# Engineering an antibody Fv against DNA topoisomerase 1

The target was DNA topoisomerase 1 (topA) from *Thermoplasma acidophilum*.

Target sequence, possibly a single domain: FRIIIAEKADAGRRIAYFLSGGQVKSHRAKGTSYLEFEYNGSKTYLIPLSGHIVEADFESGYSDWNKIDLSDLIDARIVKNIKNKVAYQTLQAFRGKVEEIVIATDYDREGELIGVEALDIIKEGKEEIRRAKFSAL

Starting Fv, numbered sequentially along each chain: VH: EVQLVQSGAEVKKPGATVKISCKVSGYTFTDYYIHWVQQAPGKGLEWMGRVDPESGETYYNQKFKDKATITADKSTDTAYMELSSLRSEDTAVYFCATEPWLRGYFDYWGQGTLVTVSS VL: DIQMTQSPSSVSASVGDRVTITCKASQDISSWVAWYQQKPGKAPKLLIYAASSLQSGVPSRFSGSGSGTDFTLTISSLQPEDFATYYCQQANSWTFGGGTKVEIK

Predicted starting complex, target first:
């Protein structure tokens, strides 16, 4: 089946209705939220995101700016913290189970970053990945 | 089976505040967005905003952003809209309506609440 | 913001007449239109969603058509209970048309 990653709930709704003609099931369950419909003979799930899923930070011990040498920052390990638990859990539930992932976030820097964050969580490397634009919906 | 029951009519002075309630029964409250719609006397319908009762997230028509505050209490299956700094042009019937989560259309409506603002 | 221009503003008709109401969107909204009926002193009632899908319990004399910017609600044979005001609505950002009052001739 196919996964579509959308930015924001209303953009996701518009995409799902456009592709399905209004034949959409919504799922709101403990820690997950997604839409289900058929498109081109394939079961399709759409995951609407409300902003960034993760954020970058330094490991503990590098957050005390008063004691950090610049050479230490070069060696500091960057980690990612979960910012949106529902989005993360929803993407994790689909990890390794999809044939195609469609990134339908906005065509700007923020939308590209959100798309990459989602891919890092859901893909295992076997999936076909596509970038799509749904303007003027 | 599904019912939206709104609080009764209100008469207010200019500058006052009113809070309208919309109690929902016959379905799972958090499966629906709750929208609010204004109808001034002899006029058409105008969308004001909505709330997601699950998260509390709101989205407003910019015209009403500084007039209306929309909330939901999932412990009582009740949505609210508070109108502040009332003026005579806020005299209208106010409806609540349900949108099944992300469907986009309003399938059930409350009976309406008349708010009259007069000096 | 998406404008919905509804016409006519009123129509006088007799029982049995075919009534056609139009709505024009200021930009392409695909099939994302609903039609509502409102009787005096009552809440609106959903008739049509997704431009042409009939809501459960709505008589088959009501039909909707259109895509893109131009949408039509048709009542094929007007009945006494159909005298009401009708509104279109675009479901992208929920702007209503101005309404069409259907009156007895």
């Amino acid at each position: 089946f196919r996964i579509i990653i959308a930015e924001k709930a209303d953009a996701g709704r518009r995409i799902a209705y456009f592709l399905s003609g209004g034949q959409v099931k919504s799922h709101r369950a403990k820690g997950t939220s997604y839409l289900e419909f058929e498109y081109n003979g394939s079961k399709t799930y759409l995951i609407p995101l409300s902003g960034h899923i993760v954020e970058a930070d330094f490991e503990s011990g590098y957050s005390d700016w008063n004691k950090i040498d610049l050479s230490d920052l070069i060696d500091a390990r960057i980690v990612k913290n979960i910012k949106n638990k529902v989005a993360y859990q929803t993407l994790q539930a689909f990890r390794g189970k999809v044939e195609e992932i469609v990134i339908a976030t906005d065509y700007d820097r923020e939308g590209e970053l959100i798309g990459v964050e989602a891919l890092d969580i859901i893909k295992e490397g076997k999936e076909e990945i596509r970038r799509a634009k749904f303007s003027a919906l | 089976e599904v019912q939206l029951v709104q609080s009764g009519a209100e008469v207010k002075k200019p500058g006052a505040t009113v809070k309208i309630s919309c109690k929902v029964s016959g379905y799972t409250f958090t499966d629906y967005y709750i929208h609010w719609v204004q109808q001034a006397p002899g006029k058409g319908l105008e969308w004001m905003g909505r709330v997601d009762p699950e998260s509390g997230e709101t989205y407003y028509n910019q015209k009403f952003k500084d007039k209306a505050t929309i909330t939901a209490d999932k412990s009582t299956d009740t949505a609210y809209m508070e109108l502040s700094s009332l003026r005579s042009e806020d005299t209208a019937v106010y409806f609540c309506a349900t949108e099944p989560w992300l469907r986009g259309y309003f399938d059930y409506w409350g009976q309406g609440t008349l708010v009259t603002v007069s000096s | 913001d998406i404008q919905m221009t509804q016409s006519p503003s009123s129509v006088s008709a007799s029982v049995g007449d075919r009534v056609t109401i139009t709505c024009k969107a200021s930009q392409d909204i695909s099939s994302w239109v609903a039609w509502y009926q409102q009787k005096p002193g009552k809440a609106p009632k959903l008739l049509i969603y997704a431009a042409s899908s009939l809501q459960s319990g709505v008589p088959s004399r009501f039909s909707g058509s259109g895509s893109g910017t131009d949408f039509t609600l048709t009542i094929s044979s007007l009945q006494p209970e159909d005298f009401a005001t009708y509104y279109c609505q675009q479901a992208n950002s929920w702007t209503f048309g101005g309404g069409t009052k259907v009156e007895i001739k």

All structures and binding outcomes were predicted by computer, not measured in the laboratory.

## 1. Mutant VL S30Y + W94Y

The starting Fv, the first template, had no reliable placement on the target, so VL S30 and W94 had no assignable contacts. Per the model, binding after S30Y + W94Y moved neither up nor down. The placement remained uncertain, and the changes were dropped.

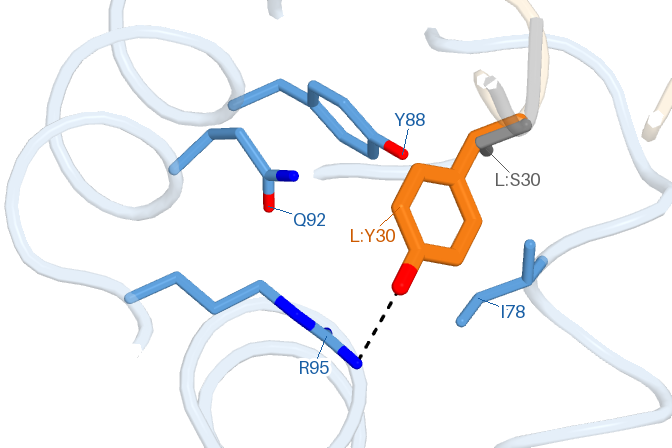
VL S30Y near target Y88, Q92 and R95, with the old binder overlaid on the new pose, the old side chain gray, the new one orange and target residues blue. The close-ups each come from a single predicted structure, whose polar contacts are dashed; only those that persist from model to model count as bonds in the text.

## 2. Mutant VH D52E + L102V

These changes lengthened an acid in CDR-H2 and shortened a hydrophobic side chain in CDR-H3, neither with known partners. Against the template, the predicted outcome was a wash. No dependable interface emerged, and neither change was kept.

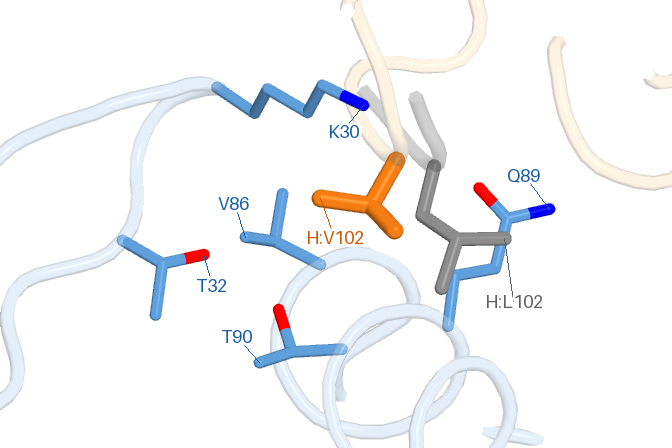
VH L102V near target K30, V86 and Q89, with the old binder overlaid.

## 3. Mutant VH R103K + VL W94Y

VH R103 in CDR-H3 and VL W94 in CDR-L3 likewise lacked defined contacts. In predicted binding, R103K + W94Y was an improvement, and it became the template.

A defined pose appeared, in which VL Y94 hydrogen-bonded to target R13 and VH K103 grazed target R13 and S26. W94Y had not helped in mutant 1, suggesting that the lysine or the combination mattered.

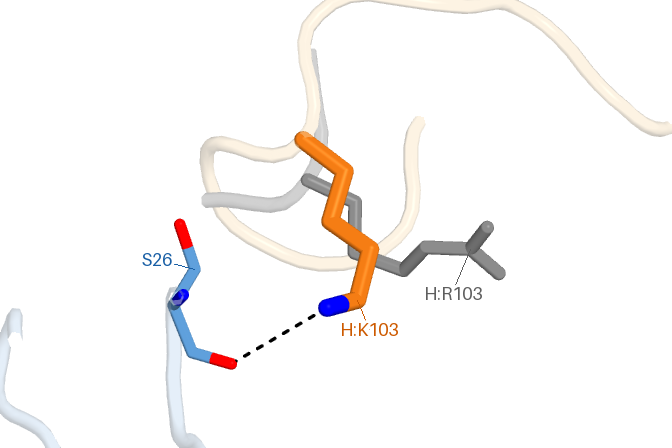
VH R103K near target S26, with the old binder overlaid.

## 4. Mutant VH K103H

Histidine replaced the lysine that brushed target R13 and S26. The short version: likely worse binding. The pose became unreliable again, so lysine stayed. Such light contacts hardly explained the loss, although this early interface may have been easy to upset.

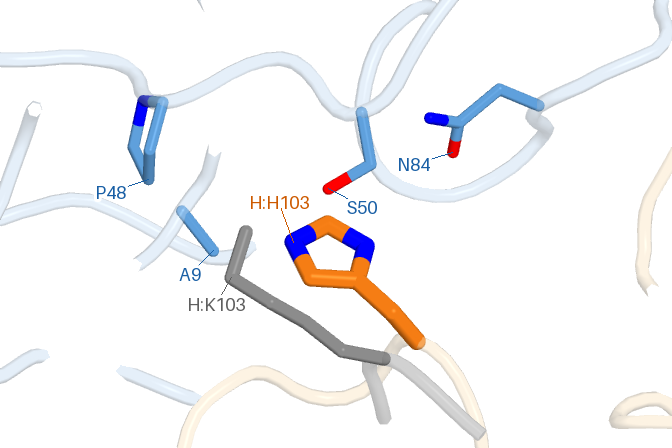
VH K103H near target A9, P48 and S50, with the old binder overlaid.

## 5. Mutant VH S55D + K103R

VH S55 in CDR-H2 just reached target S50, while VH K103 lay lightly against target R13 and S26. After S55D + K103R, modelled binding moved downward. No trustworthy pose remained to show which change was responsible, and both were discarded.

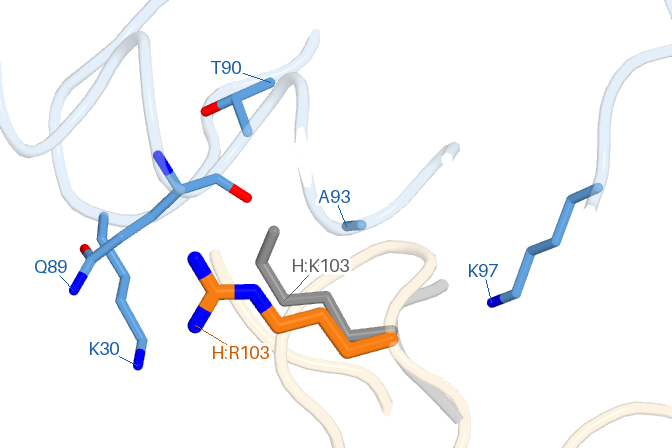
VH K103R near target K30, Q89 and T90, with the old binder overlaid.

## 6. Mutant VH N61A + K65Q + K103R

Here K103R accompanied changes to VH framework residues N61 and K65, which had no persistent target contacts. The computed outcome was a loss, and the template stood. The pose again became uncertain, plausibly through the arginine shared with mutant 5, though it was not tested alone.

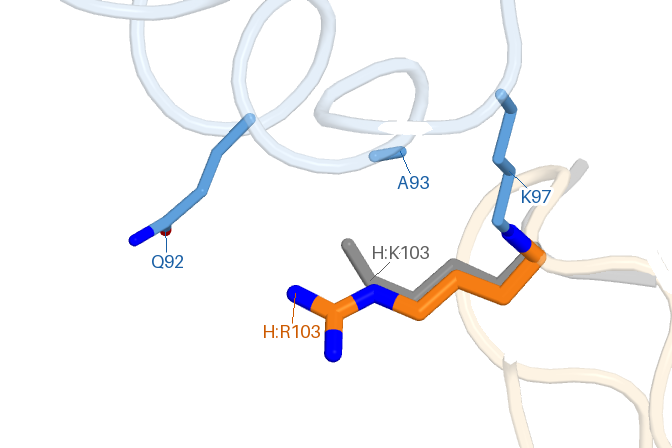
VH K103R near target Q92, A93 and K97, with the old binder overlaid.

## 7. Mutant VH E54Y + VH Y59R + VL W32Y

In CDR-H2, VH E54 rested on target V86 and VH Y59 on target D10. VL W32 in CDR-L1 lay against target R13, Y17, G22 and V24, hydrogen-bonding to the G22 backbone. The mutant was a slight predicted improvement and became the template.

VH R59 formed a salt bridge with target D10 but approached the positive R13. VH Y54 still met target V86, and the smaller VL Y32 retained the contacts with target Y17 and G22. Repulsion and reduced packing may have partly offset the salt bridge.

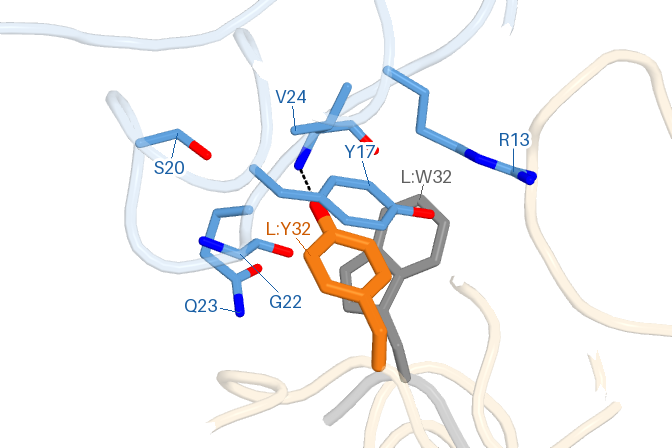
VL W32Y with target R13, Y17, G22 and V24.

## 8. Mutant VH K103R + VL S31N

VH K103 now leaned on target S26, while VL S31 in CDR-L1 had no regular partner. In short: likely no change in binding.

VH R103 hydrogen-bonded to target Y17 and the V24 backbone, and VL N31 to the target G21 backbone. These bonds may only have repaid the cost of displacing water. The template was retained.

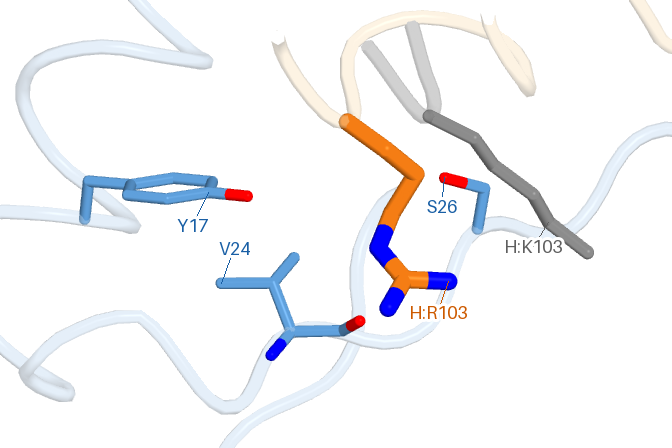
VH K103R with target Y17, V24 and S26.

## 9. Mutant VH T98R + VL S30Y + VL A91S

VH T98 had no lasting contact, VL S30 hydrogen-bonded to the target G21 backbone, and the VL A91 backbone bonded to target R13. Per the model, binding moved upward, and all three changes were carried forward.

VL Y30 lay across target Y17, G21 and G22, where glycines plausibly let a flat ring approach closely. VL S91 kept the backbone bond, neighbouring VL N92 engaged target R13 and R14, and VH R98 found no steady partner. The individual contributions could not be separated.

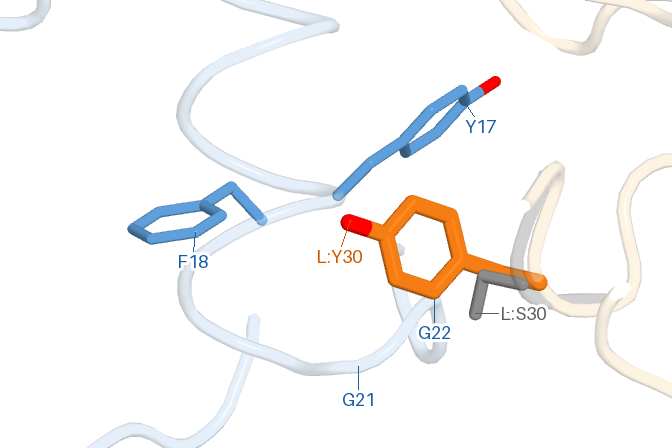
VL S30Y with target Y17, F18, G21 and G22.

## 10. Mutant VL N92D

VL N92 in CDR-L3 sat against target R14 and bonded through its backbone to target R13. The predicted outcome for N92D was a gain, making this the template.

VL D92 formed a salt bridge with target R14. Aspartate is about the size of asparagine, so charge complementarity was the likely reason. Elsewhere, VH D31 reached target R28 and hydrogen-bonded to the K30 backbone, while VH Y54 settled against target K30.

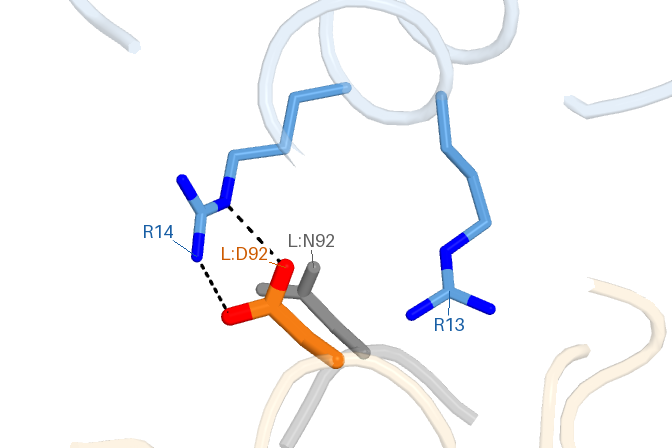
VL N92D with target R13 and R14.

## 11. Mutant VH S55D + K103R + Y108V

Of these VH residues, only K103 consistently touched the target, at S26. In predicted binding, the mutant was a step backward and was dropped.

VH R103 hydrogen-bonded to target S26, VH D55 grazed target S50, and VH V108 made no steady contact. However, VH D31 lost its bond to target K30, and VH Y54 left target K30 and G31. Loosening that loop probably outweighed the additions.

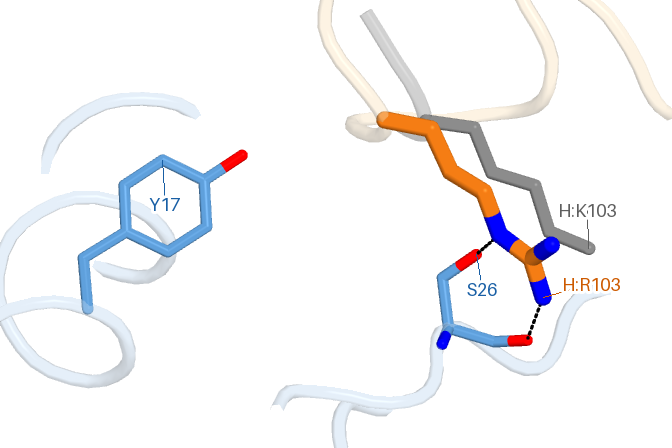
VH K103R with target Y17 and S26.

## 12. Mutant VH Y33W + VH K103R + VL S31N

VH Y33 in CDR-H1 skimmed target A9, VH K103 met target S26, and VL S31 lacked a stable partner. The short version: likely far worse binding. The template stayed.

VH W33 pressed on target A9, VH R103 remained against target S26, and VL N31 brushed target G22 and Q23. VH D31 lost target R28 and K30. Since the other two changes had been neutral together in mutant 8, tryptophan's bulk was a suspect, although that comparison used an earlier template.

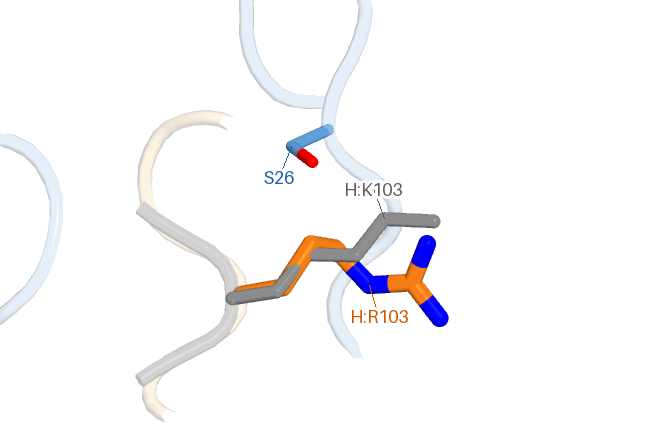
VH K103R with target S26.

## 13. Mutant VH K103T + VL Y32L

VH K103 touched target S26, while VL Y32 lay on target Y17 and G22 and bonded to the G22 backbone. Modelled binding moved neither appreciably up nor down, and the changes were not adopted.

VH T103 made only glancing contacts. VL L32 lost the hydrogen bond but packed against target R13 and Y17. New contacts, including VL Y30 with target F18 and VL S31 with target G21, may have compensated.

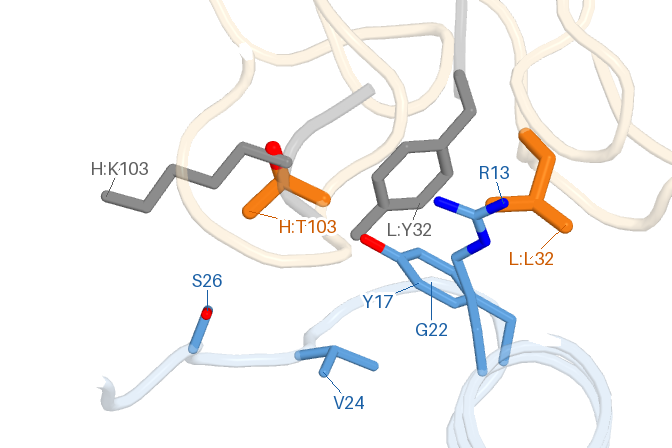
VL Y32L and VH K103T with target R13, Y17, G22 and S26.

## 14. Mutant VH E57S + VH K103R + VL S31N

VH E57 in CDR-H2 hydrogen-bonded to target S50, VH K103 rested on target S26, and VL S31 had no fixed partner. The computed outcome was a loss, so the template remained.

VH R103 bonded to target S26 and VL N31 to the target G22 backbone. The shorter VH S57 no longer reached target S50, and VH T30 and D31 lost their hold on target R28 and K30. Either loss could have contributed.

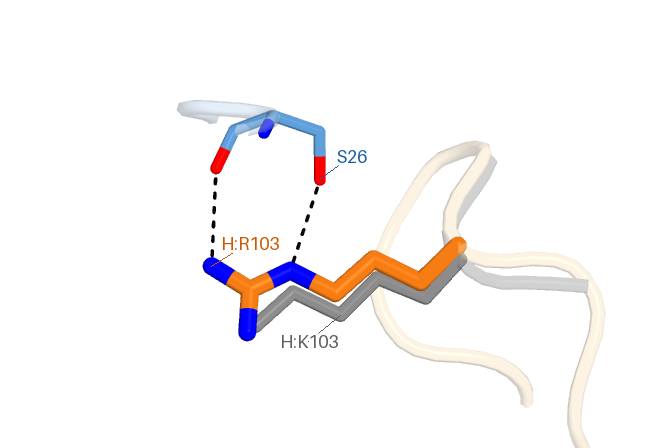
VH K103R beside target S26.

## 15. Mutant VH S55D + K103R

The changes from mutant 5 recurred on a template where VH S55 had no persistent contact and VH K103 touched target S26. In predicted binding, the pair was a step backward and was discarded.

VH D55 found no partner, VH R103 bonded to target S26, and VL D92 gained a salt bridge with target R13. As in mutant 11, contacts with target K30 and G31 disappeared, a likely cause that evidently did not require VH Y108V.

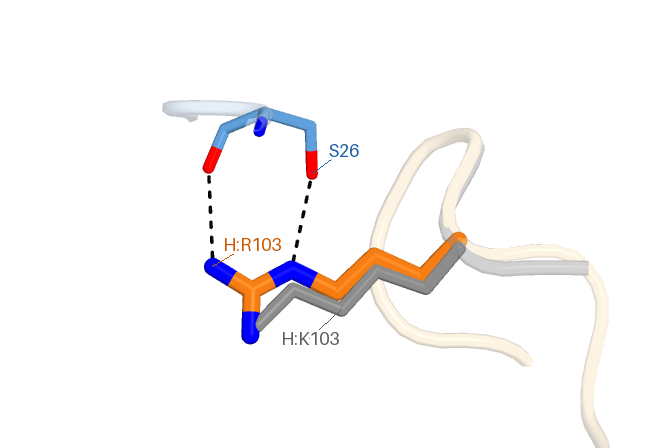
VH K103R near target S26.

## The resulting design

Mutant 10 was best overall, with far better predicted binding than the start and a moderately confident interface. It carried VH E54Y + Y59R + T98R + R103K and VL S30Y + W32Y + A91S + N92D + W94Y.

Final sequence: VH: EVQLVQSGAEVKKPGATVKISCKVSGYTFTDYYIHWVQQAPGKGLEWMGRVDPYSGETRYNQKFKDKATITADKSTDTAYMELSSLRSEDTAVYFCAREPWLKGYFDYWGQGTLVTVSS VL: DIQMTQSPSSVSASVGDRVTITCKASQDIYSYVAWYQQKPGKAPKLLIYAASSLQSGVPSRFSGSGSGTDFTLTISSLQPEDFATYYCQQSDSYTFGGGTKVEIK

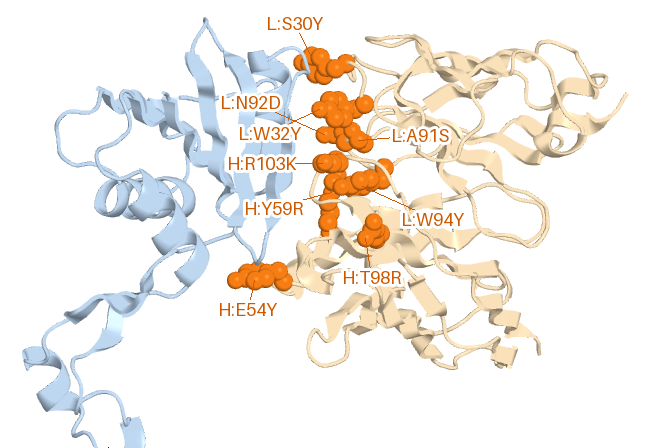
The final complex, with the target pale blue, the binder pale orange and changed side chains as orange spheres.

The predictions favored acids facing the target's arginines: VL D92 at R14, VH E99 at R13 and VH D52 at R28. Of these, only D92 was tested in isolation. VH R50 and R59 paired with target D10, despite nearby positive charge.

Aromatic and hydrophobic side chains supplied the modelled packing. The unchanged VH W101 covered the target strands at S26–R28 and S33–L35, VH L102 met target A9 and R13, and VL Y30 and Y32 covered target Y17 and G22. Leucine at VL 32 was tolerated together with threonine at VH 103.

The predictions also favored keeping VH D31 and Y54 on the target's K30–G31 loop, and a long polar side chain at VH 57 to reach target S50. They disfavored VH K103H on an early template, and the combinations containing VH Y33W, S55D or E57S. Those combinations all included VH K103R, whose extra hydrogen bonds never accompanied a predicted gain.